# Shaping a nanobody for a bacterial YCII-related protein

How does a binder grip a surface where oily side chains lie among charged groups and stretches of backbone? Burying nonpolar surface is favorable, but every polar group stripped of water needs a new partner. That is the problem posed by a patch of helix, strand and loop on a bacterial YCII-related domain-containing protein. All structures and outcomes here are computer predictions, not measurements.

The target sequence, possibly one domain of the protein: MSRYRLVVLSEPTAGKEDEYNEWYDQQHLGDLVAVDGIESAQRFRRVDGLPSEAAQVAPQRYLALYEIETDNIEDVLGDLMKRAGTTAMPISEALDLANATPWVFEEIGEPRKSEPPVS

The starting nanobody: QVQLVESGGGLVQPGGSLRLSCAASGFTFERYIMNWYRQVPGQGLEWVTSILGEDHARYADSVKGRFTVSRDNPKSTVSLQMNSLKPEDTGVYYCMAKSFFSAEIPHWGQGTQVTVSS

Computed backbone of the complex, before any changes:
Amino acid sequence: MSRYRLVVLSEPTAGKEDEYNEWYDQQHLGDLVAVDGIESAQRFRRVDGLPSEAAQVAPQRYLALYEIETDNIEDVLGDLMKRAGTTAMPISEALDLANATPWVFEEIGEPRKSEPPVS
Amino acid sequence: QVQLVESGGGLVQPGGSLRLSCAASGFTFERYIMNWYRQVPGQGLEWVTSILGEDHARYADSVKGRFTVSRDNPKSTVSLQMNSLKPEDTGVYYCMAKSFFSAEIPHWGQGTQVTVSS
Repeated sequence: MSRYRLVVLSEPTAGKEDEYNEWYDQQHLGDLVAVDGIESAQRFRRVDGLPSEAAQVAPQRYLALYEIETDNIEDVLGDLMKRAGTTAMPISEALDLANATPWVFEEIGEPRKSEPPVS
Repeated sequence: QVQLVESGGGLVQPGGSLRLSCAASGFTFERYIMNWYRQVPGQGLEWVTSILGEDHARYADSVKGRFTVSRDNPKSTVSLQMNSLKPEDTGVYYCMAKSFFSAEIPHWGQGTQVTVSS
């Protein structure tokens, strides 16, 4: 089996941020992990206001990361697309669909972890 | 070898209706978000509607309640039912396919002309 990350940057529809977060947290992540091969899901918010002379910020405020483990990435992506927009995986109008940017990356190598400090 | 072919455009009076169709080939249709855009004379390209799955559709405010998009995944077609047409709906309507999972360049049809005039 190979490991992948589905990376989704997205933005709420203007004026619907609370509805977007509620749908994402209470419905969407669960629907995603129900797809065979999607092992986990976690959401993140863009950090704003960092001091930087050449600050580059994602245009979307939110990130969802999904861990995928599968022998066939095409089957996982196909199943996901078959479900998306149906009653099995409703897509809220609070998601700005035109501004959602999903990518799939394959894991290369093992995770490197920091070592605990000696003291 | 990817093809998107629009049809159903024409001349219609204000208040009339048209149904556009887009036939797709050369890709796995169900993995794509299907879209309609229009080129209005003297303006840029304007997003009209998108559809994901068979029943999840989004519409520009200017067409909500008047236009209905649908798709038939087994037949690899997307349709746009346009009702209560107005002169400002005049333009070239393009079908566009965008993969949900990549920054791949979208695939565009050649467009079909819709003219709303008395």

Residues are numbered sequentially along each chain, not by an antibody scheme. Every swap is in the nanobody, whose binding loops are CDR1, CDR2 and CDR3. Each mutant is made from the running best and compared with it.

## 1. Positions 30, 31 and 32

What do p.Glu30Leu, p.Arg31Ala and p.Tyr32Val do in CDR1, given that the starting design has no reliable placement on the target and so no known contacts?

The mutant ranks lower and is dropped. It trades two charges and a ring for aliphatic side chains, but its placement is also uncertain, so contacts cannot explain the decline.

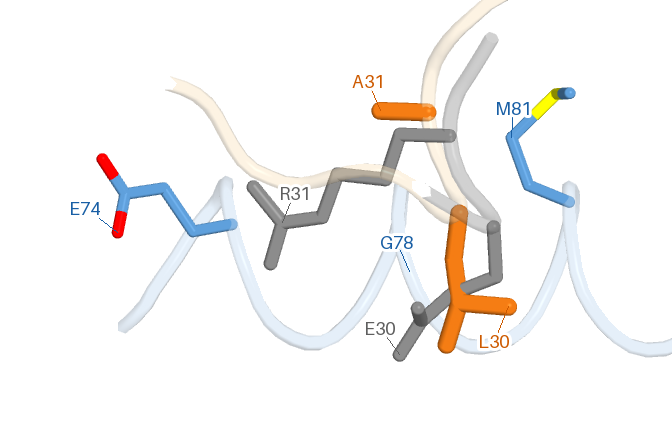
Swaps p.Arg31Ala and p.Glu30Leu beside target Glu74, Gly78 and Met81, with old side chains gray, new ones orange and target residues blue. These views use one predicted model apiece and draw its polar contacts as dashes; the text follows the consensus of the predictions, so the two can differ.

## 2. Positions 31 and 101

With contacts still unknown, what comes of p.Arg31Tyr in CDR1 and p.Phe101Leu in CDR3?

The ranking is about level, and the starting design stays. The model still cannot settle how the proteins meet, so this says little about either position.

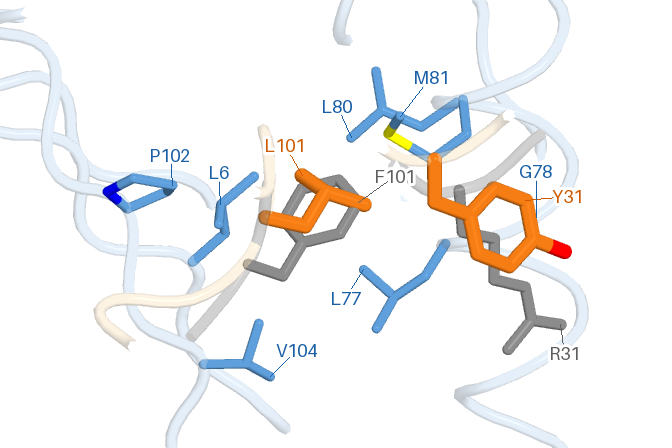
Swaps p.Phe101Leu and p.Arg31Tyr with target Leu6, Leu77, Leu80, Met81, Pro102 and Val104.

## 3. Positions 56 and 58

How do p.His56Tyr and p.Arg58Gln fare in CDR2, where neither old residue has a known partner?

Together they are predicted to boost binding greatly, and the mutant becomes the running best. Tyr56 rests against target Gly85, Ile91 and Leu97, and hydrogen-bonds to target Glu93 and the Ser92 backbone. Gln58 bonds to the target backbone at Leu95 and Leu97 and leans on Leu97. Both side chains combine contact surface with a neutral polar tip, which plausibly suits a loop offering oily groups and free backbone. Their shares of the gain cannot be separated here.

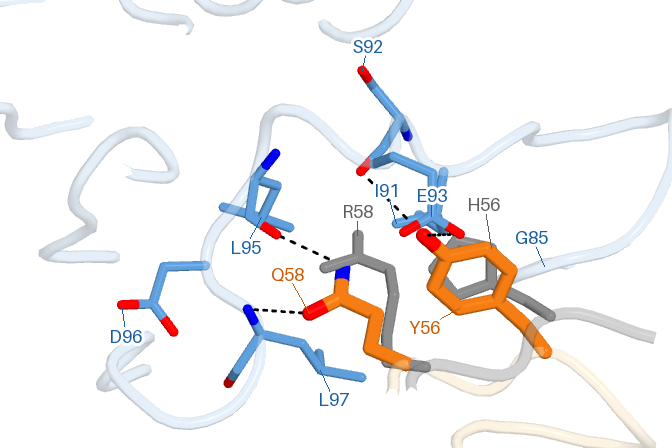
Swaps p.Arg58Gln and p.His56Tyr with target Gly85, Ile91, Ser92, Glu93, Leu95 and Leu97.

## 4. Position 31

Arg31 in CDR1 forms a salt bridge with target Glu74. What follows from p.Arg31Trp?

Predicted binding is essentially unchanged, and the swap is not kept. Trp31 lies along the target helix at Glu74, Leu77 and Gly78, while nanobody Leu52 loses target Ile91. The ring's broad contact seems to compensate for the missing ion pair.

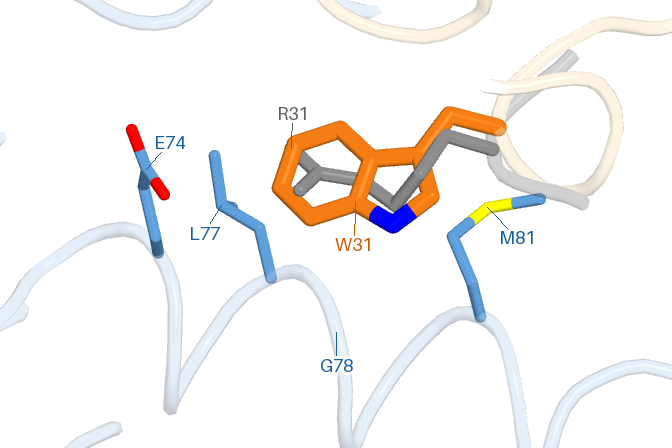
Swap p.Arg31Trp with target Glu74, Leu77, Gly78 and Met81.

## 5. Position 100

Phe100 in CDR3 sits against target Met81 and Pro102. What does p.Phe100Leu change?

The mutant ranks about the same, so phenylalanine stays. Leu100 reaches both partners, and nanobody Ile33 gains contact with target Leu97. A sizeable hydrophobic side chain appears sufficient here, aromatic or not.

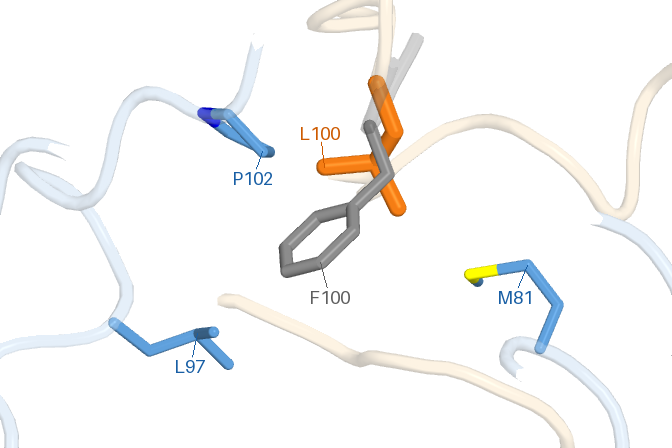
Swap p.Phe100Leu with target Met81, Leu97 and Pro102.

## 6. Positions 56 and 102

Tyr56 covers target Gly85, Ile91 and Leu97 and bonds to Ser92 and Glu93, while Ser102 in CDR3 grazes target Pro102. What is the effect of p.Tyr56Met with p.Ser102Glu?

The pair ranks far lower and is discarded. Met56 touches target Ile91 and Glu93 without either hydrogen bond, Glu102 finds no lasting partner, and the salt bridge from nanobody Arg31 disappears. Losing the tyrosine's ring and hydroxyl is a likely cost, though the unpaired acid may contribute.

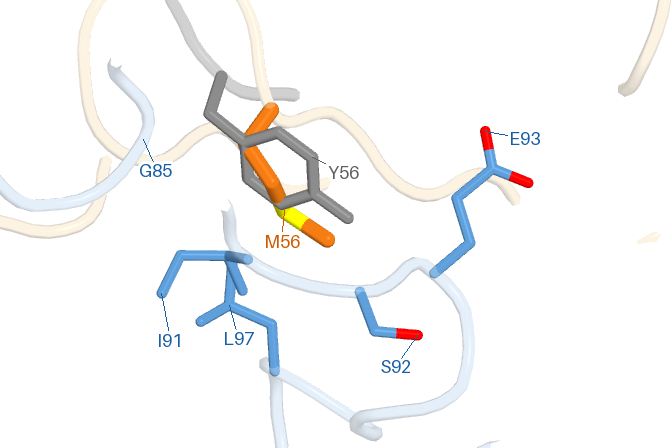
Swap p.Tyr56Met with target Gly85, Ile91, Ser92, Glu93 and Leu97.

## 7. Positions 31 and 33

In CDR1, Arg31 pairs with target Glu74 and Ile33 just brushes target Leu97. Where do p.Arg31Ala and p.Ile33Phe leave the design?

They are predicted to diminish binding, and neither is kept. Phe33 presses on target Leu97, but Ala31 holds nothing. Unlike tryptophan, alanine offers no replacement for the salt bridge, which may explain the loss, although the added bulk at 33 could also matter.

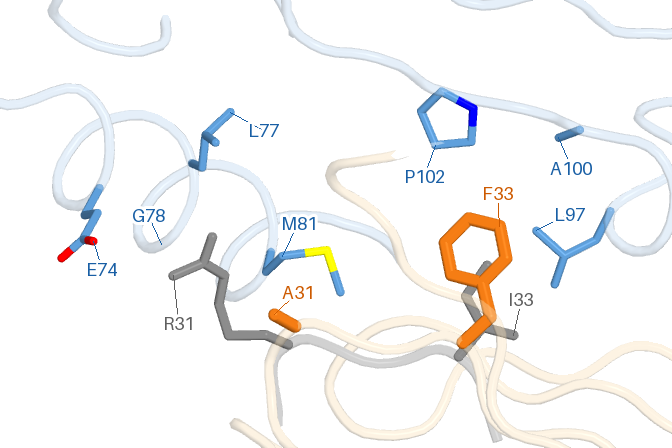
Swaps p.Arg31Ala and p.Ile33Phe with target Glu74, Leu77, Met81 and Leu97.

## 8. Positions 53 and 55

In CDR2, Gly53 skims target Met81 and Ala84, and Asp55 skims target Gly85. What happens with p.Gly53Lys and p.Asp55Glu?

This mutant ranks lower, leaving the running best in place. Lys53 bonds to the target backbone at Met81 and Ala84 and meets Gly85, while Glu55 makes no steady contact. Nanobody Leu52 lets go of target Ile91 and Leu97, so the new bonds may come at the expense of hydrophobic contact nearby.

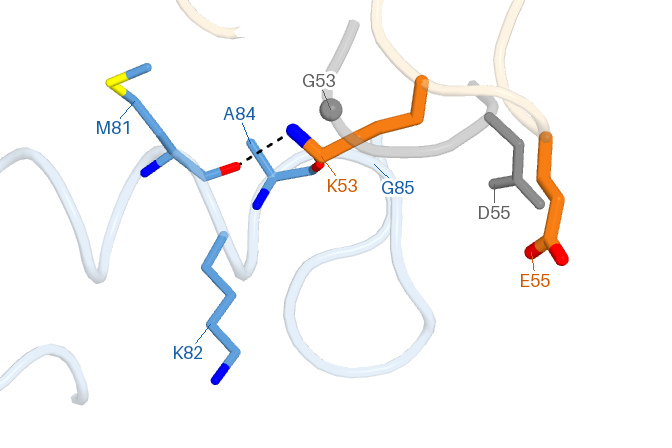
Swaps p.Gly53Lys and p.Asp55Glu with target Met81, Lys82, Ala84 and Gly85.

## 9. Positions 31 and 57

Arg31 has its salt bridge to target Glu74, and Ala57 in CDR2 hardly reaches target Glu93. How do p.Arg31His and p.Ala57Met compare?

Predicted binding diminishes sharply, and both swaps are dropped. His31 only grazes target Glu74, Gly78 and Met81, and Met57 has no stable partner, though nanobody Phe100 gains target Leu80. Histidine seems to supply neither arginine's ion pair nor tryptophan's coverage, but the methionine may share responsibility.

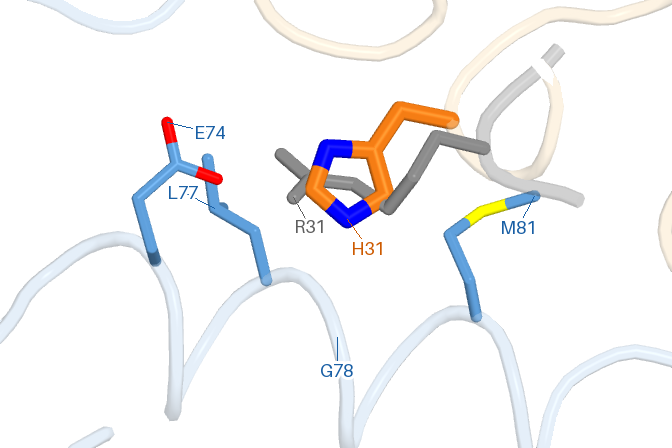
Swap p.Arg31His with target Glu74, Leu77, Gly78 and Met81.

## 10. Position 102

Ser102 in CDR3 makes only glancing contact with target Pro102. What does p.Ser102Asn do?

It ranks higher and is carried forward. Asn102 forms a backbone-to-backbone hydrogen bond with target Pro102, lies against Trp103 and bonds to the Val104 backbone. Nanobody Phe101 gains target Pro102 and Ile33 gains target Leu97, while nanobody Trp47, Leu52 and Lys98 give up contacts. A short, neutral amide probably suits the exposed backbone of this target strand, where glutamate found no hold.

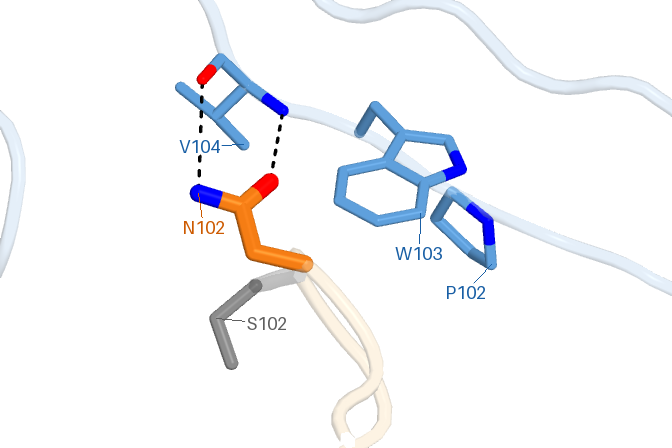
Swap p.Ser102Asn with target Pro102, Trp103 and Val104.

## 11. Position 56

Tyr56 now spans target Gly85, Ile91 and Leu97 and bonds to the Ser92 backbone. What results from p.Tyr56Ser?

The swap is predicted to diminish binding, so tyrosine stays. Ser56 retains target Gly85 and Ile91 but loses Leu97 and the hydrogen bond, although nanobody Gln58 picks up a bond to Ser92. Nanobody Lys64 also comes close to the like charge of target Lys16. A hydroxyl without the ring's reach and surface appears insufficient.

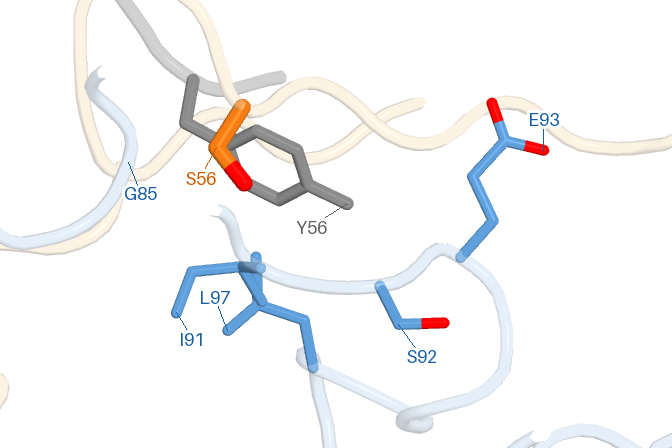
Swap p.Tyr56Ser with target Gly85, Ile91, Ser92, Glu93 and Leu97.

## 12. Position 52

Leu52 in CDR2 nestles against target Met81 and Leu97. How does p.Leu52Met fare?

It ranks lower and is set aside. Met52 keeps target Leu97 but exchanges Met81 for Ile91. That trade does not clearly explain the result; branched leucine may simply fit better than a more flexible chain.

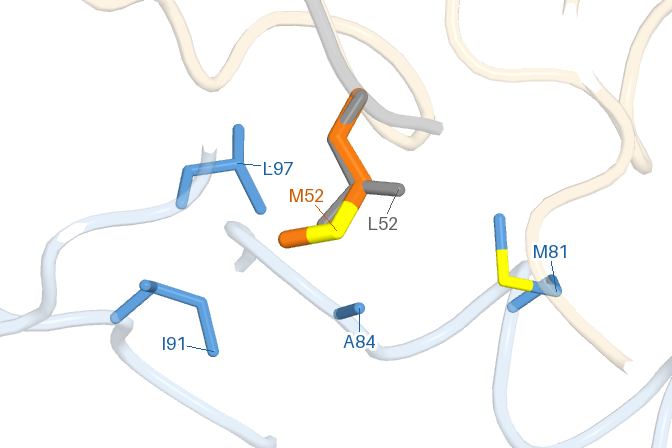
Swap p.Leu52Met with target Met81, Ala84, Ile91 and Leu97.

## 13. Position 58

Gln58 bonds to the target backbone at Leu95 and Leu97 and rests on Leu97. What is the consequence of p.Gln58Thr?

The mutant ranks far lower, and glutamine remains. Thr58 has no lasting contact, and nanobody Tyr56 loses its bond to target Ser92. Threonine is polar too, but probably too short to reach the loop. This single swap points to Gln58 as an anchor.

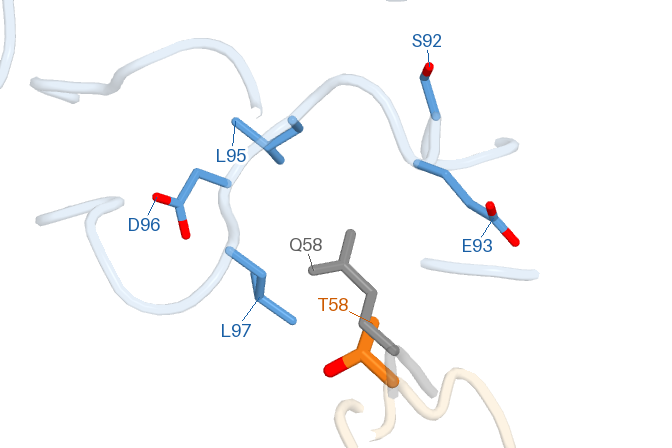
Swap p.Gln58Thr with target Ser92, Glu93, Leu95, Asp96 and Leu97.

## 14. Positions 33, 55 and 100

Ile33 touches target Leu97, Asp55 grazes target Gly85, and Phe100 meets target Met81 and Pro102. What do p.Ile33Pro, p.Asp55Lys and p.Phe100Leu do together?

They are predicted to diminish binding greatly, and none is kept. Pro33 contacts target Met81 instead, while Lys55 and Leu100 keep their predecessors' partners. Nanobody Arg31 loses its hold on target Glu74 and Leu77. Since Leu100 was tolerated alone, a proline distorting CDR1 is a reasonable suspect, though the charge reversal at 55 cannot be excluded.

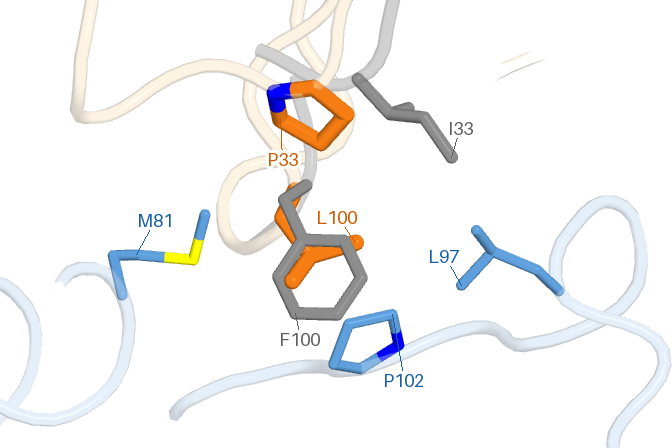
Swaps p.Phe100Leu and p.Ile33Pro with target Met81, Leu97 and Pro102.

## 15. Position 53

Gly53 has just a faint contact with target Met81. What comes of p.Gly53Tyr?

The mutant ranks higher and becomes the running best. Tyr53 lies against target Lys82, nanobody Glu54 gains target Lys82 and Thr86, and Tyr56 bonds to target Glu93 again. An aromatic face suits lysine's long hydrocarbon stem, which may explain the gain. Size alone seems not to be enough, since the mutant carrying Lys53 and Glu55 ranked lower.

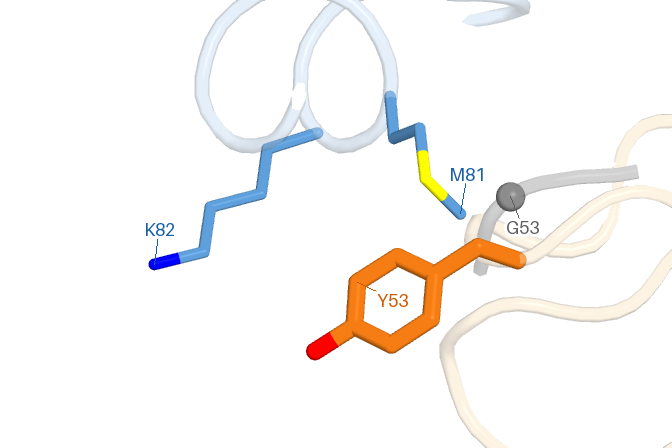
Swap p.Gly53Tyr with target Met81 and Lys82.

## 16. Positions 31, 33 and 54

Arg31 pairs with target Glu74, Ile33 now lacks a steady partner, and Glu54 in CDR2 touches target Lys82 and Thr86. How do p.Arg31Trp, p.Ile33Val and p.Glu54Ala combine?

The trio is predicted to boost binding, and all three are carried forward. Trp31 covers target Leu77, Gly78 and Met81, Val33 stays out of contact, and Ala54 only brushes target Lys82, Ala84 and Thr86. Nanobody Phe101 loses target Met81. Replacing two charged side chains may lower the cost of shedding water. However, Trp31 alone made no real difference earlier, and no single swap can take the credit.

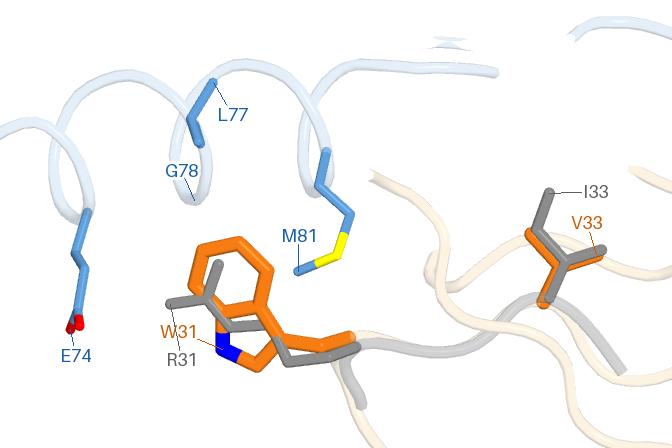
Swaps p.Arg31Trp and p.Ile33Val with target Glu74, Leu77, Gly78 and Met81.

## 17. Positions 30, 56 and 102

Glu30 skims target Met81 and Lys82, Tyr56 covers target Gly85, Ile91 and Leu97 while bonding to Glu93, and Asn102 holds the target strand from Pro102 to Val104. What follows from p.Glu30Leu, p.Tyr56Arg and p.Asn102Phe?

The mutant ranks far lower and is discarded. Leu30 settles against target Met81 and Lys82. Arg56 gains a salt bridge to target Glu93 and bonds to the Ile91 and Ser92 backbone, but loses Leu97. Phe102 leaves the strand for target Leu77, and nanobody Gln58 and Phe100 each lose a contact. The lost strand bonds and tyrosine ring probably outweigh the additions, though their effects are entangled.

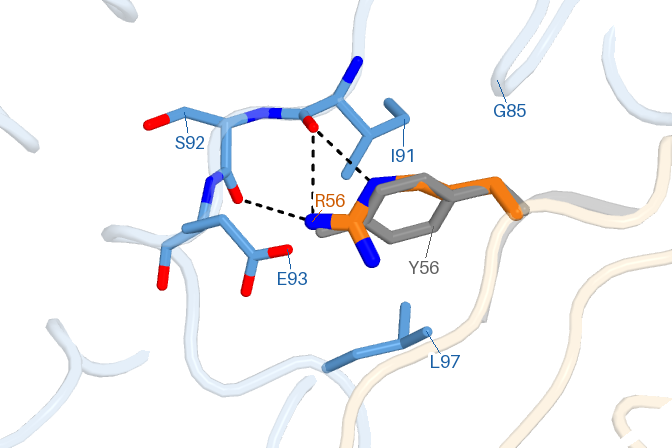
Swap p.Tyr56Arg with target Gly85, Ile91, Ser92, Glu93 and Leu97.

## What this target wants

Mutant 16 is the overall best, ranking far higher than the start with a confidently modelled interface. It carries p.Arg31Trp, p.Ile33Val, p.Gly53Tyr, p.Glu54Ala, p.His56Tyr, p.Arg58Gln and p.Ser102Asn.

Its sequence: QVQLVESGGGLVQPGGSLRLSCAASGFTFEWYVMNWYRQVPGQGLEWVTSILYADYAQYADSVKGRFTVSRDNPKSTVSLQMNSLKPEDTGVYYCMAKSFFNAEIPHWGQGTQVTVSS

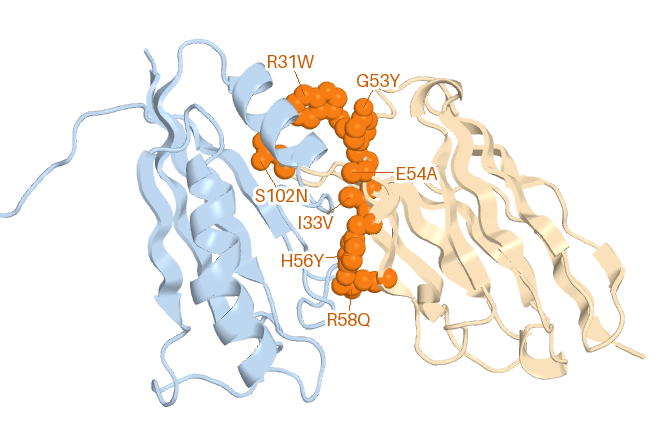
The final complex, with the target pale blue, the nanobody pale orange and side chains that differ from the start as orange spheres.

The predictions favor hydrophobic contact secured by neutral groups that bond to the target's backbone. On the target loop around Leu97, they favor tyrosine at nanobody position 56, a long amide at 58 and leucine at 52, with framework Trp47 against target Ala98. On the target strand, they favor asparagine at nanobody position 102.

Along the target helix, the preferred design places tyrosine at 53 and tryptophan at 31, where arginine did about as well in a direct comparison. Position 100 accepts phenylalanine or leucine, and nanobody Phe101 meets target Leu6, Leu77, Leu80, Pro102 and Val104.

The predictions argue against shortening 56 or 58, or putting methionine at 52. More tentatively, since these swaps came in groups, they disfavor alanine or histidine at 31, proline at 33, methionine or arginine at 56, and glutamate or phenylalanine at 102.